A phenylalanine sat in the middle of the site, its ring presented by a strand of the target, the endoribonuclease YbeY from a Cloacimonadota bacterium. Around it lay charged side chains, greasy loop residues and a helix bearing a tyrosine. Facing them was a helical minibinder of 84 residues. All the complexes we will look at were modelled, and every binding outcome is a prediction drawn from them, with nothing measured.

Here is the target: MNTPKIKTQIENCSQYIIDEKIFFDVLKLIIQQEKLDEDSSVFLRLTDDDSIKILNKKYLGRDEFTDVISFSAEIPQSSFLGNIIIDVNVANRQKGMATFKDELQKLFLHALLHLLGYDHLAEKKMLEMSEKEQQYLNIIREK

And here is the starting binder: SEEEILAGLSPEERELYRKIVEVLKKIKNEEDYKKGVKEIAKLARKFGSKSFFMLSRVILNRPDLDVDQKYINGLYRVAYDLSQ

In silico complex, binder last:
Amino acid sequence: MNTPKIKTQIENCSQYIIDEKIFFDVLKLIIQQEKLDEDSSVFLRLTDDDSIKILNKKYLGRDEFTDVISFSAEIPQSSFLGNIIIDVNVANRQKGMATFKDELQKLFLHALLHLLGYDHLAEKKMLEMSEKEQQYLNIIREK
Amino acid sequence: SEEEILAGLSPEERELYRKIVEVLKKIKNEEDYKKGVKEIAKLARKFGSKSFFMLSRVILNRPDLDVDQKYINGLYRVAYDLSQ
Repeated sequence: MNTPKIKTQIENCSQYIIDEKIFFDVLKLIIQQEKLDEDSSVFLRLTDDDSIKILNKKYLGRDEFTDVISFSAEIPQSSFLGNIIIDVNVANRQKGMATFKDELQKLFLHALLHLLGYDHLAEKKMLEMSEKEQQYLNIIREK
Repeated sequence: SEEEILAGLSPEERELYRKIVEVLKKIKNEEDYKKGVKEIAKLARKFGSKSFFMLSRVILNRPDLDVDQKYINGLYRVAYDLSQ
């Protein structure tokens, strides 16, 4: 039995108190639904400063939002999906009628789908990503 | 901020952070990259998965280093493989 050496690590660099379980719930669902290796992992940073704007500019954010960025590590056949940064101040301001938890889970889900290769470069993949995103959000919120 | 992140690291982790910064600063071409691979491999053998996640921390904290993404991807592969 192999114990994974690269486990999901969540680094909260913000002043918000955030229950990390909300992110593990999303990851567990995605691992199951996308048939990923059970040992699949990410590095997640939660930030409340302007660093995400600098990173977005430098890495050509594929998201239109400035509140979340994801970077694939591009390690073939590895279970490590990549790095995700969420700006929790922006997420809190943009949640509208949703709860803070719901918005954070939405952003994290969006980032995970990007790391899995759902992007908006091709029409078919854009439609598939939107459909998957909505499908998974519905499941998360019913539980 | 970088200052808050570094303040939360042990002295050993801060030194690892600094060593990875120095590696990334030197990478301008393929020859530099090959030297960087050797340095990252040494750190990964010594520190295991700490090196892998510290690479992520440096990349996120120091976008100014402006290392070509293909070299960053290669360093991740080395650190990942040697952390298994």

That phenylalanine was the target's F43, and the binder approached it and its surroundings mainly through helices 4 and 5. In each round, mutations were made to the incumbent, the best design so far, and the variant was compared with it.

We begin with L60F+Q84N. The binder's L60, on helix 4, lay among the target's F43, R45, L55, F71 and I85, while its terminal Q84 made a backbone hydrogen bond to the target's K5. Grafting the pair onto the starting design loosened its predicted grip. The variant had no reliable pose, so there were no new contacts to read. A ring may have been too bulky for the leucine's place, but the two mutations could not be separated.

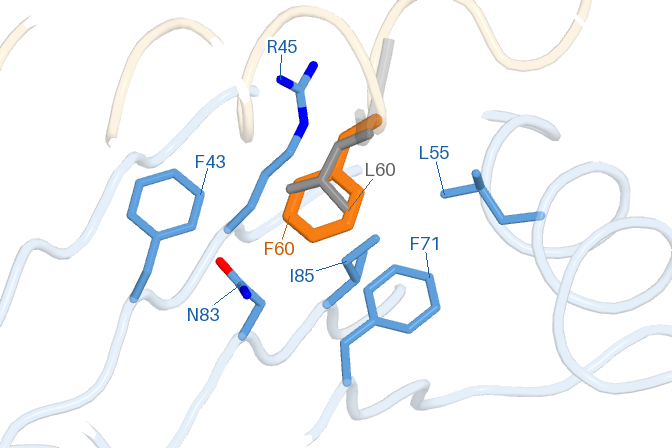
L60F is shown beside the target's F43, R45, L55 and F71, with the old side chain gray, the new one orange and target residues blue. Only one of the repeated predictions is pictured each time, with dashes for its possible hydrogen bonds; the text follows the consensus of the predictions, so the two can differ.

Next came F53M+N73F. On helix 4, F53 rested against the target's I6, Q9 and F43; on helix 5, N73 hydrogen-bonded to the target's E74. These mutations, when placed in the binder, shifted predicted binding very favorably, and the variant became the incumbent. M53 kept the old partners and reached the target's F80 too, while F73 gave up the hydrogen bond and lay against the target's A73 and E74. A flexible methionine may have fitted the uneven surface better, and the new ring may have covered more of the loop, though neither was tested alone.

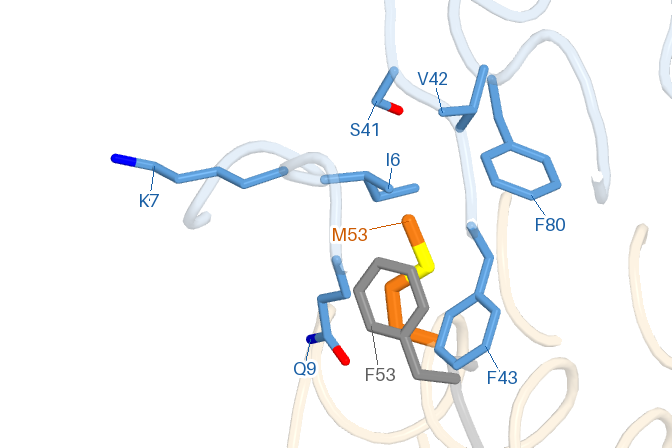
F53M is shown with the target's I6, Q9, F43 and F80.

Round three was R57K+N61D+Q69L. The binder's R57 formed a salt bridge with the target's E11 and touched Q9 and F43. N61 hydrogen-bonded to the target's E11 and R45, and Q69, on helix 5, to the backbone of its K58 and Y59. The variant's affinity was predicted to rise above the incumbent's, and all three mutations were carried forward. K57 retained E11 and F43, D61 formed a salt bridge with R45, and L69 leaned on Y59. Plausibly the lysine and aspartate complemented the target's opposite charges, while leucine suited the tyrosine ring.

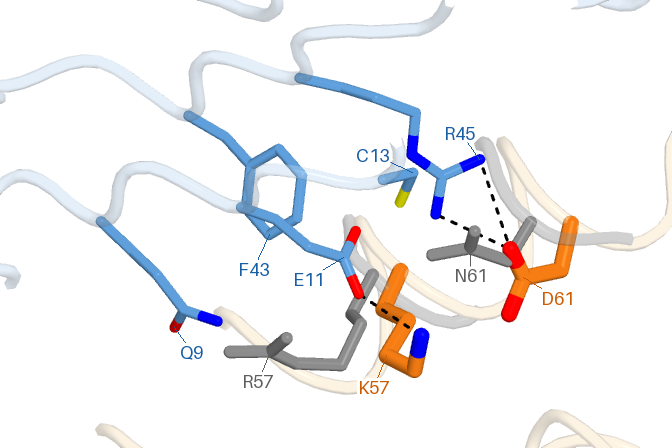
R57K and N61D are shown with the target's Q9, E11, F43 and R45.

Then came F52I, by itself. The binder's F52, on helix 4, nestled among the target's I6, I75 and F80. Within the binder, this change sharply decreased the computed affinity. I52 still touched I6 and F80 but missed I75, and the pose moved, costing contacts with the target's Y59 and A73. The shorter, branched side chain apparently could not span the patch as the ring had.

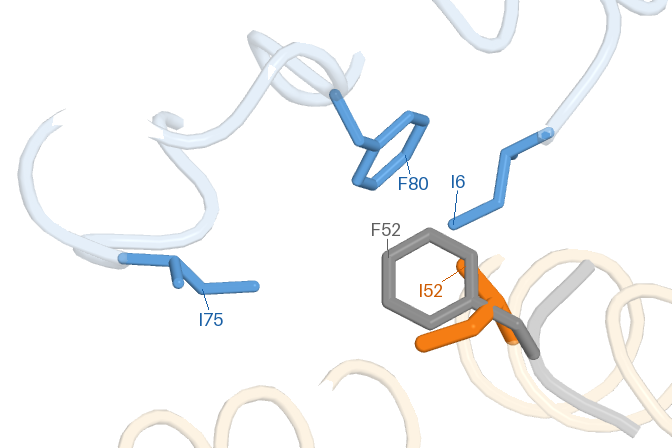
F52I is shown among the target's I6, I75 and F80.

In round five we had D66E+L69S. The binder's loop residue D66 made a salt bridge with the target's K58, and L69 lay on the target's Y59. Grafting these onto the incumbent greatly weakened its modelled hold, and no dependable pose emerged. Serine would offer the tyrosine little nonpolar surface, and the longer glutamate might misplace the charge; either could have been responsible.

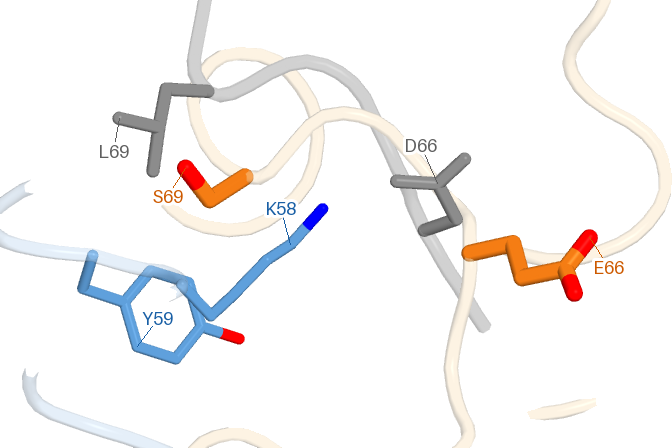
L69S and D66E are shown by the target's K58 and Y59, with the variant laid onto the earlier design's pose.

D61Y+R77Y followed. The binder's D61 was paired with the target's R45, whereas R77, on helix 5, only grazed the target's I75 and P76. Placed in the incumbent, the two tyrosines shifted predicted binding far in the unfavorable direction. The complex could not be modelled with confidence. Losing the negative charge opposite R45 is a reasonable suspect, though the second tyrosine clouds the matter.

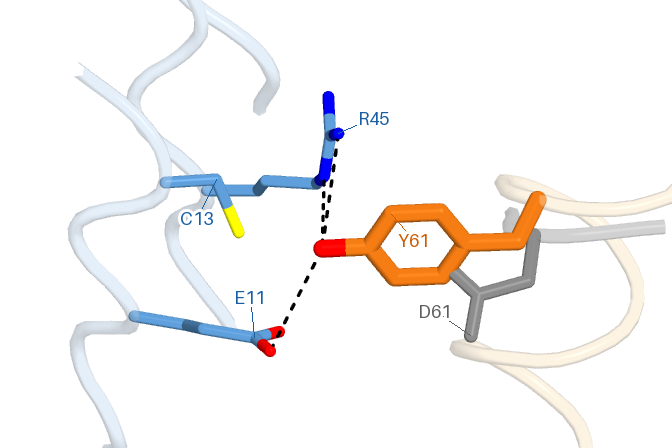
D61Y is shown near the target's E11, C13 and R45.

Round seven combined L60F+L69I+I72V. The binder's L60 occupied its place beside the target's F43 and L55, and both L69 and I72, on helix 5, pressed on the target's Y59. This variant's expected affinity sank far below the incumbent's. F60 kept most of the leucine's neighbors but traded the target's I85 for N83. I69 stayed on Y59, while V72 hardly reached it. The binder's K57, F73 and Y76 each lost a contact as well, suggesting that these modest changes of shape together disturbed the fit of both helices.

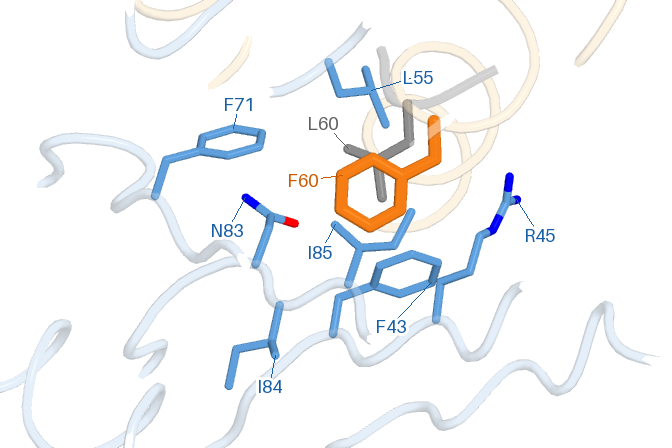
L60F is shown with the target's F43, R45, L55, F71, N83 and I85.

The next pair was F52A+L60Y, both on helix 4. F52 had bridged the target's I6, I75 and F80, and L60 had sat among its F43, L55 and I85. Within the binder, these changes cut the predicted affinity severely, leaving no trustworthy pose. Alanine presumably left one hydrophobic patch uncovered, while tyrosine may have crowded the other with a ring and a hydroxyl.

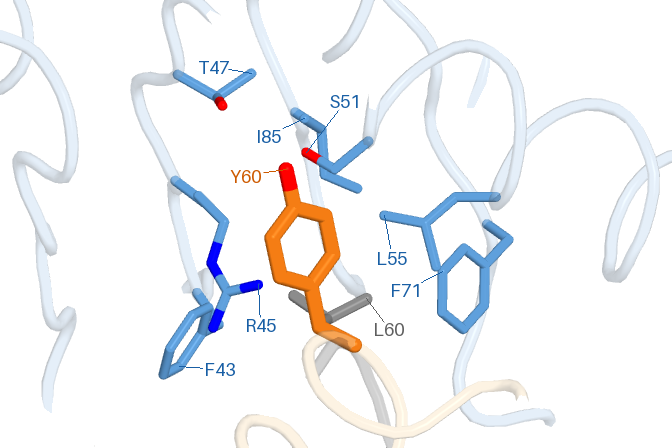
L60Y is shown near the target's F43, R45, L55 and F71, with the variant laid onto the earlier design's pose.

Round nine brought L60F+I72L+Y80R. Besides L60 in its hydrophobic surroundings and I72 on the target's Y59, this involved the binder's Y80, which covered the target's I6, I75 and S78 from helix 5. Grafting the trio onto the incumbent loosened its computed grip drastically. Again the pose was uncertain. Arginine would seem a poor partner for two isoleucines, but blame could not be assigned among the three mutations.

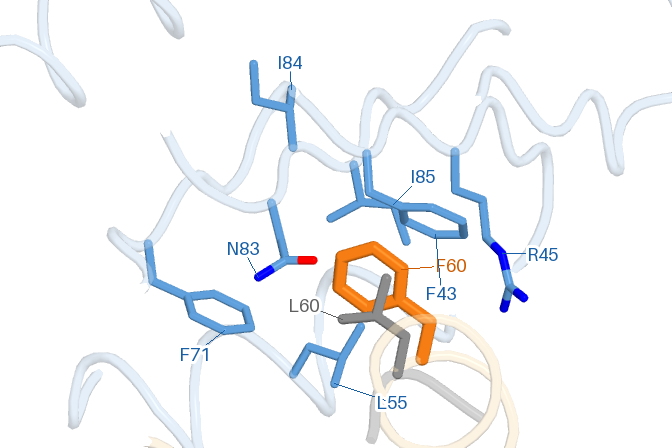
L60F is shown amid the target's F43, L55, F71 and I85.

Then K57R restored the starting residue at one position. The binder's K57 had paired with the target's E11 and lain against F43, close to the like charge of R45. This mutation, when placed in the incumbent, shifted predicted binding strongly for the worse. R57 held the salt bridge but left F43, and the binder's M53 lost the target's I6 and F80. Arginine had reached F43 in earlier designs, so its bulkier tip perhaps fitted poorly only among these newer neighbors. Keeping the charge was evidently not enough.

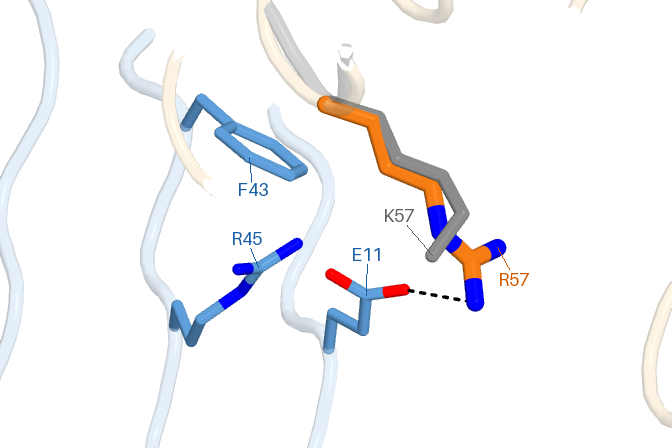
K57R is shown with the target's E11, F43 and R45.

Round eleven tested I72A alone, at a binder position whose partner was the target's Y59. The variant's modelled affinity fell well below the incumbent's. A72 made no lasting contact with the target, and a new touch between the binder's R77 and the target's P76 did not compensate. The likely reason was reach: a methyl group could not get to the tyrosine.

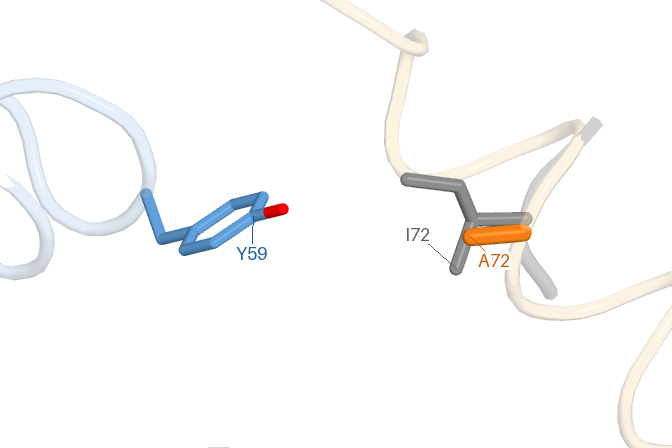
I72A is shown opposite the target's Y59.

Next was S49Q+D61Y+R77I. On helix 4, S49 touched the target's I6 and D61 paired with its R45; R77 brushed the target's I75 and P76. Within the binder, these changes greatly decreased the expected affinity, and no convincing pose was found. As in round six, the aspartate facing R45 had gone, which pointed toward that salt bridge without isolating it.

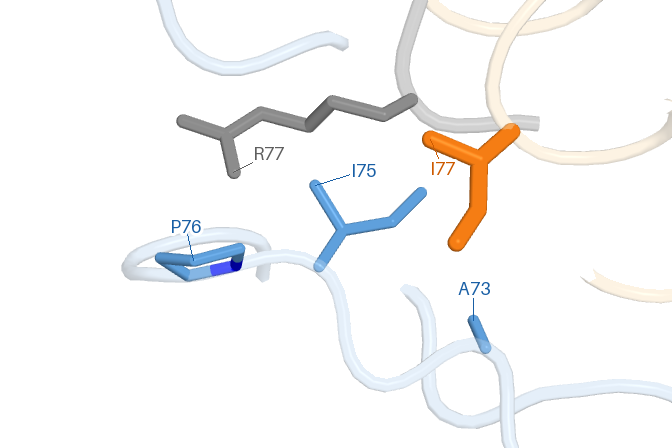
R77I is shown near the target's A73, I75 and P76.

Round thirteen was S83M, near the binder's C terminus, where the serine scarcely met the target's P4 and I6. Grafting it onto the incumbent improved the predicted grip, and it was carried forward. M83 settled against both residues, and the binder's P63 gained contact with the target's Y59. A longer, nonpolar side chain probably covered surface that serine had left exposed.

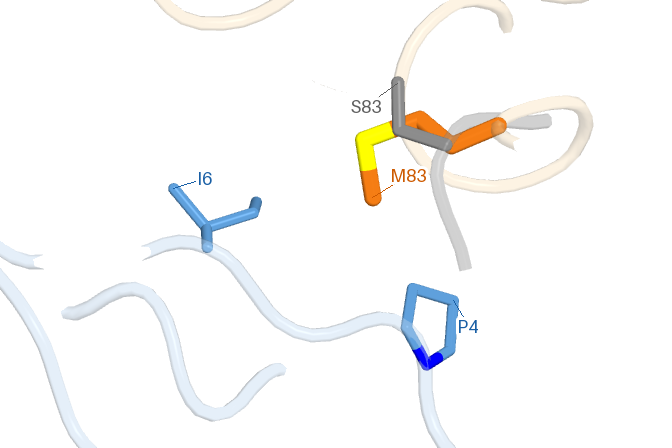
S83M is shown with the target's P4 and I6.

Then came A44Q+F52I+M83S. The binder's A44, on helix 3, had no regular partner on the target; F52 touched the target's I6, I75 and F80, and M83 its P4 and I6. Placed in the incumbent, the set shifted computed binding very unfavorably, with no credible pose. Two of these mutations gave up side chains that single substitutions had already favored, which could explain the result without involving A44Q.

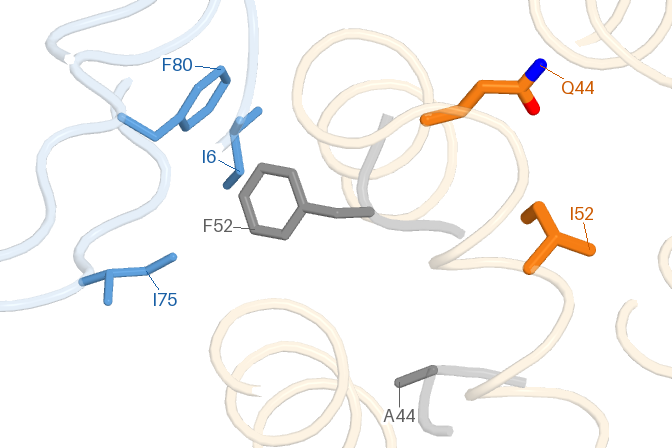
F52I and A44Q are shown with the target's I6, I75 and F80, the variant laid onto the earlier design's pose.

Round fifteen paired V21I+I72L. The binder's V21, on helix 2, made no consistent target contact, while I72 rested on the target's Y59. This variant's affinity was predicted to drop far below the incumbent's. Neither new residue engaged the target, the pose moved, and the binder's F73 lost the target's A73. Leucine is the same size as isoleucine, so the position of the branch may have mattered, although an effect of V21I on the fold could not be excluded.

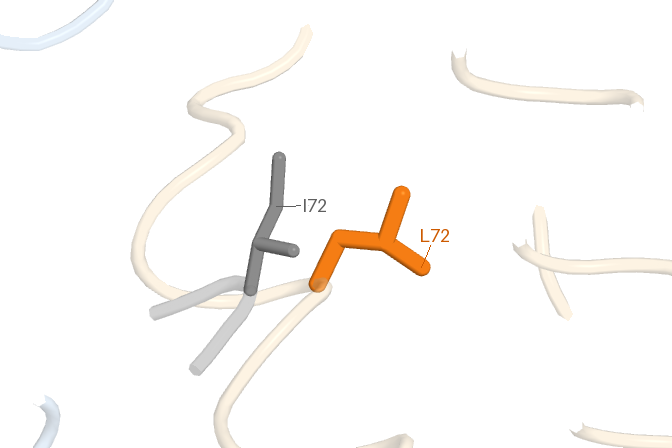
I72L is shown with the old binder laid onto the new pose and no target residue close enough to draw.

A79L came next, at a helix 5 position with no stable target contact. Within the binder, the change did not appreciably alter the predicted affinity, and the incumbent stayed. L79 did not engage the target either. Elsewhere, contacts came and went around the target's K5, R45, K58 and Y59, apparently balancing out.

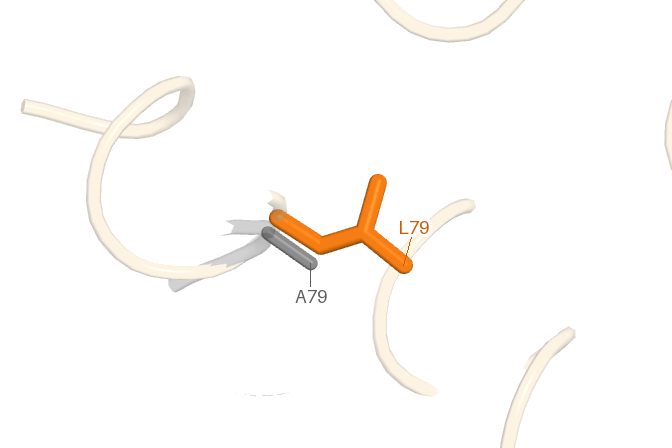
A79L is shown with no target residue near enough to draw.

Round seventeen was R14K, on helix 2, where the binder's arginine had no persistent contact with the target. Grafting it onto the incumbent left the modelled grip essentially unchanged, and it was not kept. K14 also stayed clear of the target, so this exchange of positive residues presumably had little to affect.

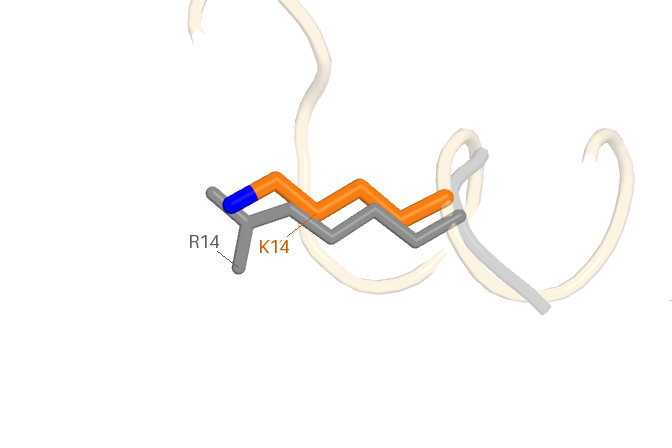
R14K is shown without any target residue in drawing range.

Then we had I5E+V21I+F52I. The binder's I5, on helix 1, and V21 were not steadily touching the target, while F52 lay on the target's I6, I75 and F80. These mutations, placed in the incumbent, shifted predicted binding unfavorably. E5 and I21 remained off the interface, and I52 again missed I75. That echoed round four, though the contacts did not explain why the setback was milder here.

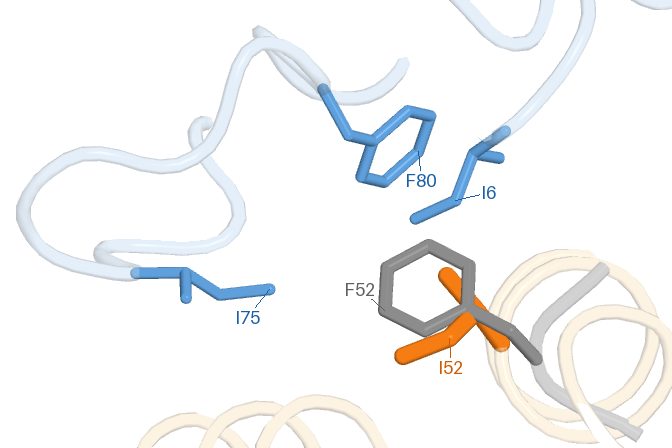
F52I is shown against the target's I6, I75 and F80.

The best design overall was therefore the one from round thirteen, carrying F53M+R57K+N61D+Q69L+N73F+S83M. It had a confidently modelled interface and was predicted to bind far better than the starting design.

Its sequence was: SEEEILAGLSPEERELYRKIVEVLKKIKNEEDYKKGVKEIAKLARKFGSKSFMMLSKVILDRPDLDVDLKYIFGLYRVAYDLMQ

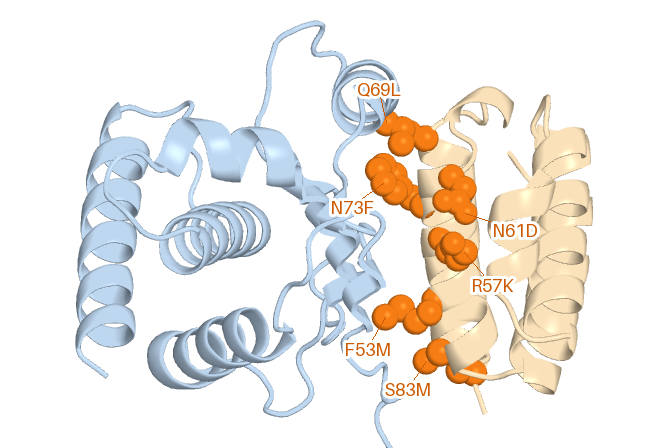
The whole final complex is shown with the target pale blue, the binder pale orange and the side chains that differ from the start as orange spheres.

So what did this target want? The predictions favored broad nonpolar cover over its I6, I75 and F80, with the ring of the binder's F52 spanning all three, M53 and Y80 alongside, and M83 extending to the target's P4. Near the target's F43 they favored the binder's L60 and a matched pair of charges: lysine at 57 facing the target's E11, and aspartate at 61 facing its R45. The target's Y59 was best served by leucine at binder position 69 and isoleucine at 72, with the binder's D66 meeting the neighboring K58. The binder's F73 and Y76 covered the loop around the target's A73, and its S56 and Y76 hydrogen-bonded to the target's N83.

The clearest things to avoid, each tested singly, were isoleucine at binder position 52, arginine at 57 and alanine at 72. Rings at 60 and tyrosine at 61 also fared poorly in the predictions, though always alongside other mutations. Against this surface, the models favored side chains of the right reach and shape, and a chemically similar substitute was often not enough.